# Substitutions in a nanobody directed at a peptidoglycan-associated protein

The surface covered by the binder combines a short helix with neighbouring loops, and presents aromatic rings and a proline among charged and amide side chains. It belongs to a peptidoglycan-associated protein from an unclassified Acidobacteriota bacterium, and the binder is a 113-residue nanobody. Every structure and binding effect described here is computed, not measured.

Target sequence, possibly a single domain: MSPEVGTVSPEGSTKVSPSDSTTYVITATGPGGSADASARVTLSAPPPPPAPEAPKPSLEEIFAREVRDAYFDYDRAEIRADAREALGKTADFLKNYPQVKVTVEGHCDERGSTEYNLALGDRRASAAKQYLVTLGVSADRLGTVSFGKEKPFCNEHAEPCWQQNRRGHFVMAR

Starting nanobody: QVQLQESGGGLVQPGGSLRLSCAASGTLLEYYPLGWYRQAPGKERELVASINPGGITSYAESVEGRFTISRDNVKNTLYLQMNSLKPEDTAMYYCRDIRGRSWGQGTQVTVSS

This is the structural model for those sequences.
Amino acid sequence: MSPEVGTVSPEGSTKVSPSDSTTYVITATGPGGSADASARVTLSAPPPPPAPEAPKPSLEEIFAREVRDAYFDYDRAEIRADAREALGKTADFLKNYPQVKVTVEGHCDERGSTEYNLALGDRRASAAKQYLVTLGVSADRLGTVSFGKEKPFCNEHAEPCWQQNRRGHFVMAR
Amino acid sequence: QVQLQESGGGLVQPGGSLRLSCAASGTLLEYYPLGWYRQAPGKERELVASINPGGITSYAESVEGRFTISRDNVKNTLYLQMNSLKPEDTAMYYCRDIRGRSWGQGTQVTVSS
Repeated sequence: MSPEVGTVSPEGSTKVSPSDSTTYVITATGPGGSADASARVTLSAPPPPPAPEAPKPSLEEIFAREVRDAYFDYDRAEIRADAREALGKTADFLKNYPQVKVTVEGHCDERGSTEYNLALGDRRASAAKQYLVTLGVSADRLGTVSFGKEKPFCNEHAEPCWQQNRRGHFVMAR
Repeated sequence: QVQLQESGGGLVQPGGSLRLSCAASGTLLEYYPLGWYRQAPGKERELVASINPGGITSYAESVEGRFTISRDNVKNTLYLQMNSLKPEDTAMYYCRDIRGRSWGQGTQVTVSS
């Protein structure tokens, strides 16, 4: 079911005569179809050119899609349910790419002393690493480092930013 | 590089609802931490809601319980559902990658009796 408002107003373009043939987009509710094209259907004599080959993603692009941050509650280093799901996907990636090693960076929001947050970041990175080990990732593929609050993801002084800073972040090690 | 376009604002009575939309081209929103910001007349711009690539949402205290941020990865669109609107929610609303530097045109929300 479409989430809420089919107000989705036909976001796309306003012209209803897209270049593809076919049906009108129905915007009343679901993002149902999309529209198309008009113009010319007579060009079937030669076979259509092959579809452009989809860009092949680099390892870095695959990493960015598959390996997501693990987030933490204020002043905690316990692995939340959502972080377990993210770490599960990270473990799957690491099993699919066995030569990859990663460093887990522990990060904190701005509240508290620099020294306190360095230690909290260490605990967060270690907790994420340990969870990956329980999922079968070899510990020698997993480094840890804490940045405490010293490398903030964002700087606003509000919870929508603080949550984004409370994270375990993964980078490929060399 | 990334182009974001806000829409869905309007005039509404107190207690009403609006849903804002933020359409993106040039990138896939699911890879970025995104936020809704607002700027009321005479005030500084403030971050009111965020969502990260893993779907983790967070809200400023002034809007928690009334606003819901969400993302549709198929449509590559970010939303802000605003319920129980109050006159103090009147502002220009912007969506953005939280670490980005550019602002779009925004969409005006006006809550007045």

Residues are numbered sequentially along each chain, without an antibody numbering scheme. Each variant is made from, and compared with, the parent sequence, meaning the best design up to that point.

## 1. G54K

Binder G54, in CDR2, only grazes target R68. All told, the G54K variant is predicted to bind much more weakly. The lysine hydrogen-bonds to the backbone of target A64 and V67, but placing a long, positive side chain near target R65 and R68 may cost more than those bonds return.

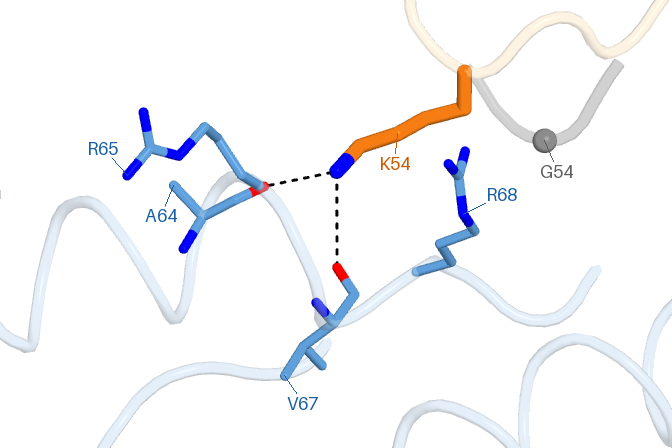
G54K beside target A64, R65, V67 and R68, with the old side chain gray, the new one orange and target residues blue. These views use one predicted model apiece and draw its polar contacts as dashes; the discussion ignores those that don't recur across predictions.

## 2. Y59N

Y59, also in CDR2, makes marginal contact with target E159 and P160. For the binder carrying Y59N, predicted association is on par with the parent sequence, which is retained. Asparagine is equally peripheral, suggesting that the ring contributes little.

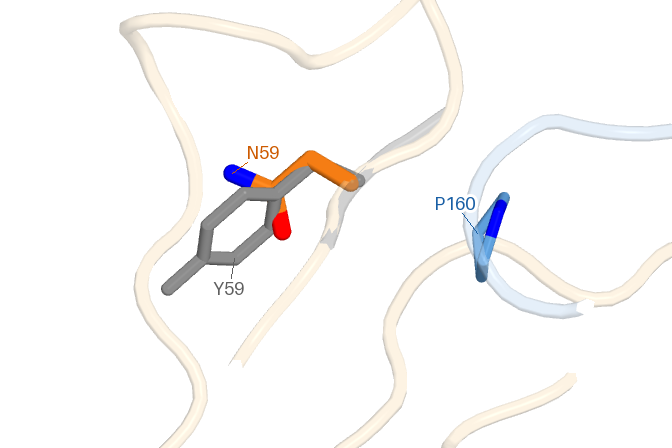
Y59N near target P160.

## 3. N52I and S58Y

In CDR2, N52 hydrogen-bonds to and rests against target Y71 and Q164, while S58 bonds to the backbone of target E159 and lies against P160 and Q163. With N52I and S58Y installed, the nanobody is expected to be a far inferior binder. No reliable binding mode emerges. Lost hydrogen bonds or added bulk could be responsible, and the two substitutions cannot be judged separately.

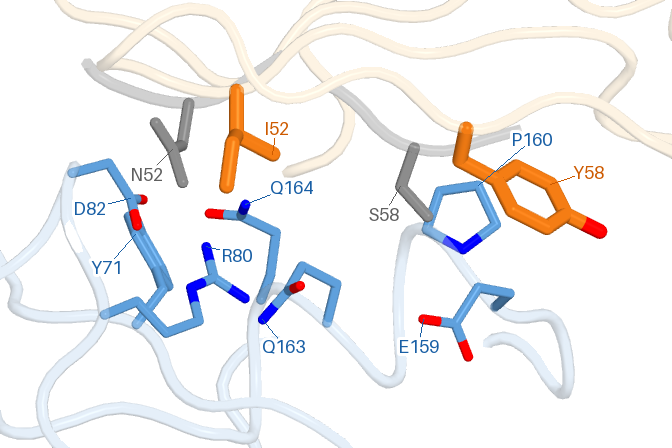
N52I and S58Y with target Y71, R80, D82, E159, P160, Q163 and Q164.

## 4. L28S

L28, in CDR1, has no persistent contact with the target. If L28S is made, modelled binding is better, and this variant becomes the parent sequence. Serine makes no lasting contact either, and binder A60 loses its packing against target P160, so the contacts do not explain the gain.

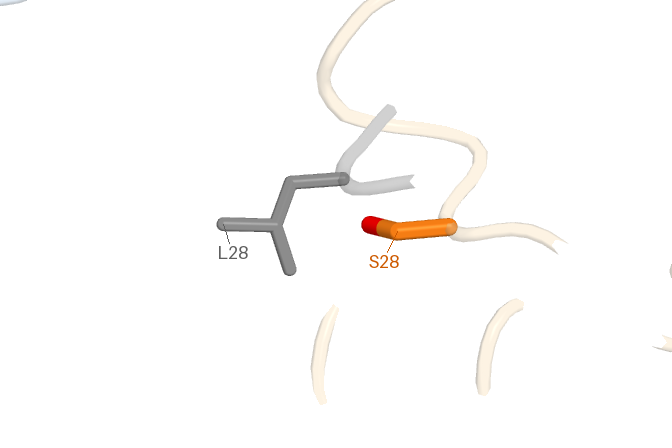
L28S, with no target residue close enough to draw.

## 5. S50W

S50, in CDR2, sits against target P160 and hydrogen-bonds to both its backbone and target Q164. S50W is predicted to destabilize the complex severely. The variant finds no dependable orientation, probably because tryptophan is too large for the site and cannot reproduce the bonds of the serine hydroxyl.

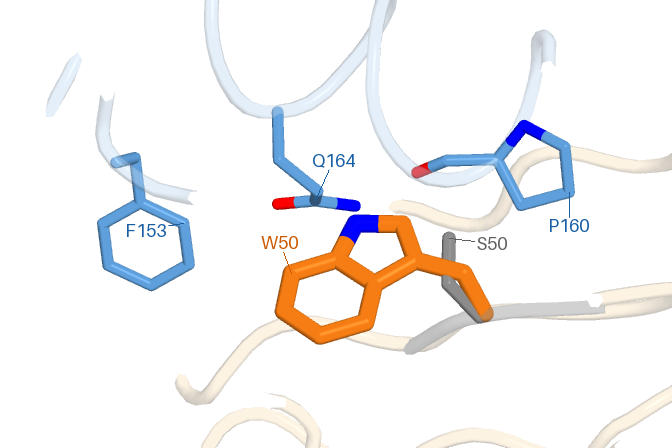
S50W laid onto the earlier design's pose, with target F153, P160 and Q164.

## 6. S50P

Proline now replaces the same serine, the partner of target P160 and Q164. The S50P variant is computed to bind much more weakly, again without a well-defined complex. Since proline is small, bulk alone seems an insufficient explanation at this position. It lacks the hydroxyl and may also distort the binder's backbone.

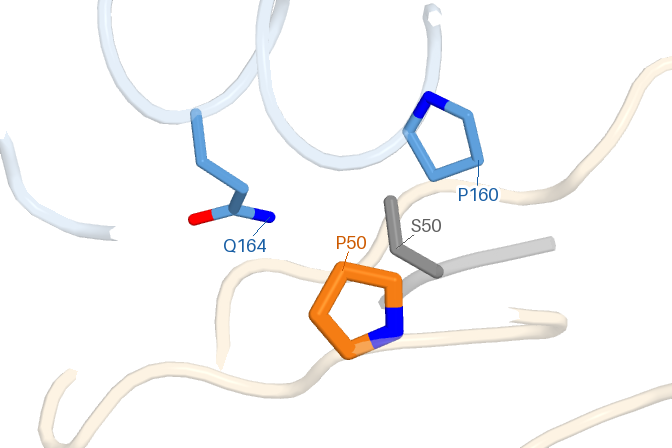
S50P beside target P160 and Q164.

## 7. G55D and I98L

G55, in CDR2, makes no sustained target contact, whereas I98, in CDR3, rests on target C154. With G55D and I98L together, predicted association is favored over the parent sequence, and both are carried forward. D55 remains uninvolved and L98 keeps the C154 contact, while binder I56 now meets target Q163 and binder A60 returns to target P160. The interface may be better seated, although neither substitution can be credited alone.

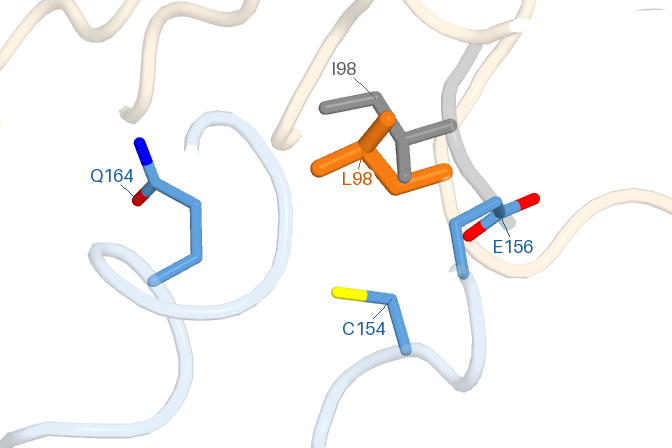
I98L with target C154, E156 and Q164.

## 8. Y59F and R99Y

Y59 skims target E159 and P160, and R99, in CDR3, lies against target F153. Carrying Y59F and R99Y, the nanobody is expected to be an inferior binder. F59 stays peripheral and Y99 scarcely reaches F153, although binder L98 gains contact with target Q164. Because position 59 tolerated asparagine, losing the arginine is the likelier cause, but this pair does not establish it.

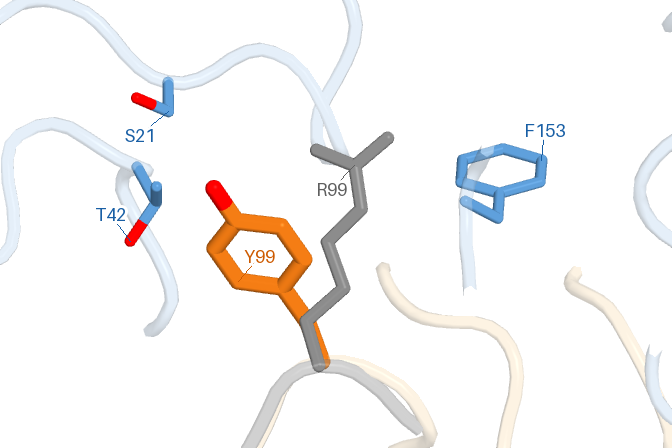
R99Y with target S21, T42 and F153, the old binder laid onto the new pose.

## 9. R99F

Here R99, the neighbour of target F153, changes alone. If R99F is made, predicted binding is poorer. Phenylalanine still meets F153, and binder L98 again reaches target Q164. Arginine therefore seems to supply something beyond packing, perhaps its charge or its capacity for hydrogen bonding.

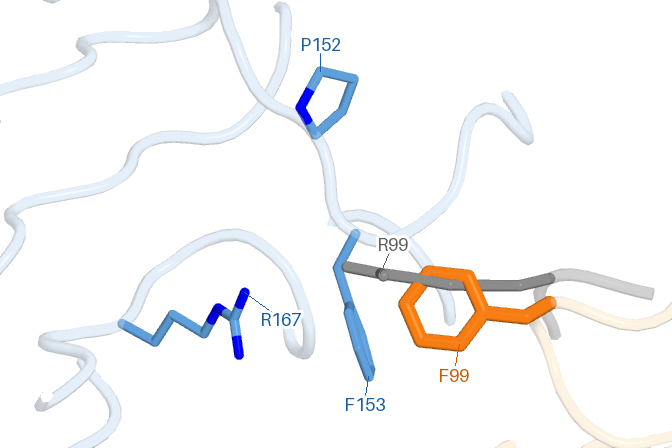
R99F with target P152, F153 and R167.

## 10. P33V

P33, in CDR1, rests against target F153. P33V stabilizes the modelled complex and enters the parent sequence. Valine contacts both F153 and Q164 of the target, and binder Y31 now lies against target R65. Meanwhile, binder I56 loses a backbone hydrogen bond to target Q164, and binder S58 its packing on target P160. The branched side chain plausibly fills the space better, and removing proline may let CDR1 adjust.

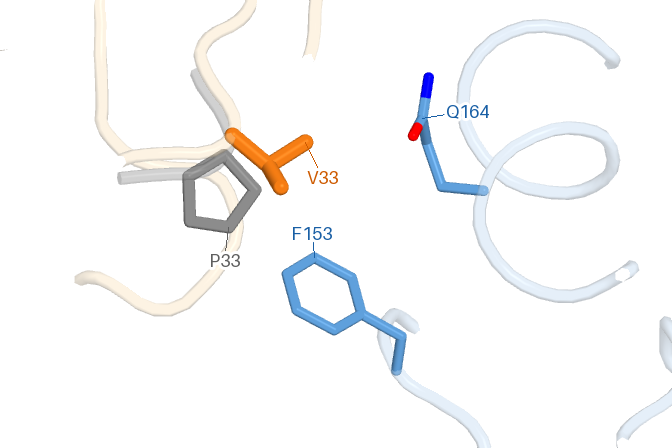
P33V beside target F153 and Q164.

## 11. P53W and R99I

P53, in CDR2, leans on target R68. In the current parent sequence, R99 both contacts target F153 and hydrogen-bonds to its backbone. Overall, the variant with P53W and R99I is predicted to bind more weakly. Tryptophan spans target R65 and R68, while isoleucine keeps the F153 packing without the hydrogen bond. That loss may account for the decline, though a cost from P53W cannot be excluded.

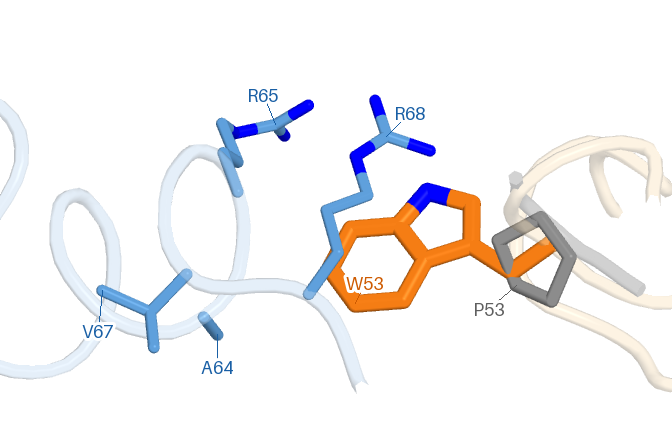
P53W with target A64, R65, V67 and R68.

## 12. G54S

G54 lies at the fringe of the interface, just brushing target R68. For the binder carrying G54S, computed association matches that of the parent sequence, and glycine is kept. Serine touches R68 just as lightly, which suggests that the earlier penalty for lysine reflects length or charge rather than a need for glycine.

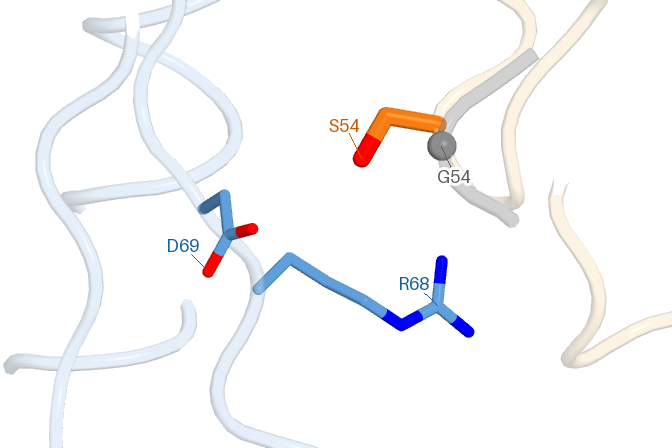
G54S near target R68 and D69.

## 13. R99Y

R99, with its packing and backbone hydrogen bond at target F153, is now replaced by tyrosine alone. With R99Y installed, the nanobody is expected to be a far inferior binder. Tyrosine lies against F153 but does not form the bond, and binder I56 regains its backbone bond to target Q164. The results at position 99 consistently point to arginine's polar, charged end as the missing feature.

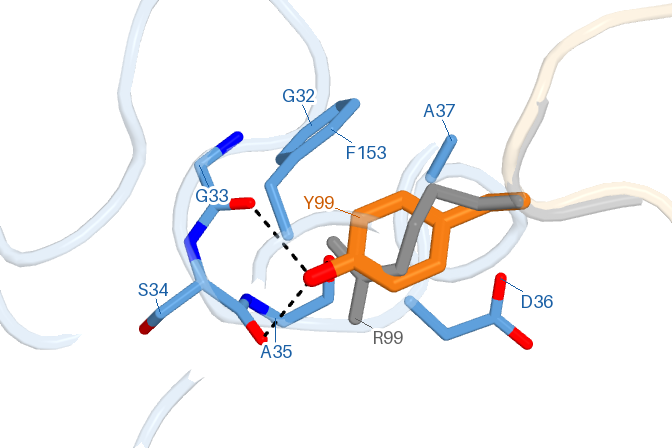
R99Y with target G32, G33, S34, A35, D36, A37 and F153, the old binder laid onto the new pose.

## 14. S58L

S58 hydrogen-bonds to the backbone of target E159 and touches target Q163. If S58L is made, binding is predicted to be much poorer. No credible arrangement of the complex is found. Leucine, like the tyrosine tried alongside N52I, is probably too large to take serine's place against the helix, and its side chain cannot hydrogen-bond.

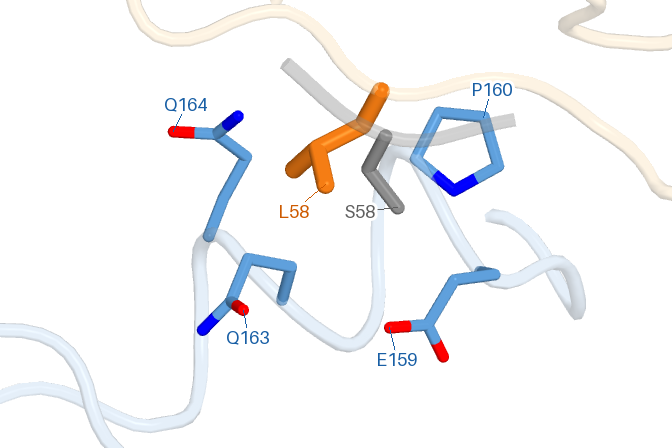
S58L with target E159, P160, Q163 and Q164.

## 15. S50I

S50 still bonds to target Q164 and the backbone of target P160. S50I greatly destabilizes the predicted complex. Isoleucine fits against target P160, C161 and Q164 but forms neither bond. Binder S58 shifts its backbone partner from target E159 to P160, binder R96 loses its salt bridge to target E156, and binder L98 leaves target C154. Nonpolar packing apparently cannot replace the hydroxyl, which all three substitutions at this position remove.

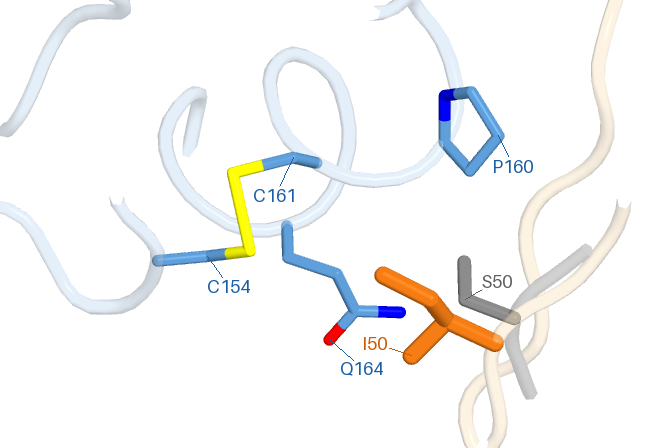
S50I with target C154, P160, C161 and Q164.

## What the target favors in a binder

The best design is variant 10, which carries L28S, P33V, G55D and I98L. It is predicted to bind far better than the starting nanobody, through a confidently modelled interface.

Final sequence: QVQLQESGGGLVQPGGSLRLSCAASGTSLEYYVLGWYRQAPGKERELVASINPGDITSYAESVEGRFTISRDNVKNTLYLQMNSLKPEDTAMYYCRDLRGRSWGQGTQVTVSS

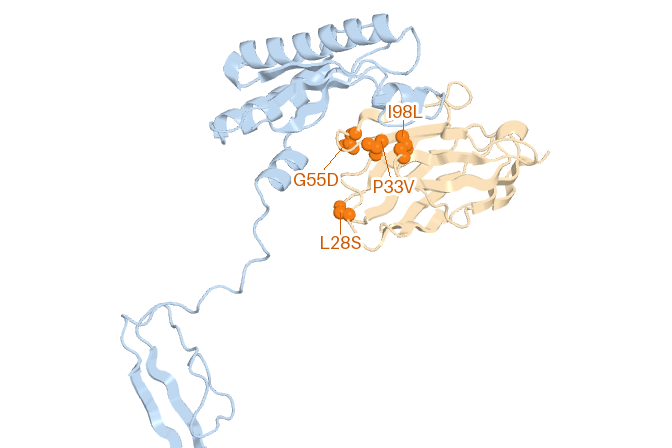
The final complex, with the target pale blue, the binder pale orange and side chains that differ from the start as orange spheres.

The predictions favor serine at binder positions 50 and 58, where a small hydroxyl-bearing side chain can bond to the target helix at E159, P160 and Q164. They also favor arginine at 99, which both contacts target F153 and bonds to its backbone. Valine at binder position 33 suits target F153 and Q164, and leucine at 98 suits target C154, although its benefit is inseparable from G55D. The gain from L28S has no evident source in the interface.

Other contacts are present in the model but are not tested individually. Binder N52 bonds to target Y71 and Q164, binder Y37 and R96 engage target E156, and binder Y31 bonds to target R65. Binder L47, P53, I56 and A60 supply the surrounding packing.

Binder position 59 tolerates asparagine and position 54 tolerates serine, with no predicted gain. The predictions argue against lysine at 54, bulky or nonpolar replacements for the serines at 50 and 58, and aromatic replacements for the arginine at 99.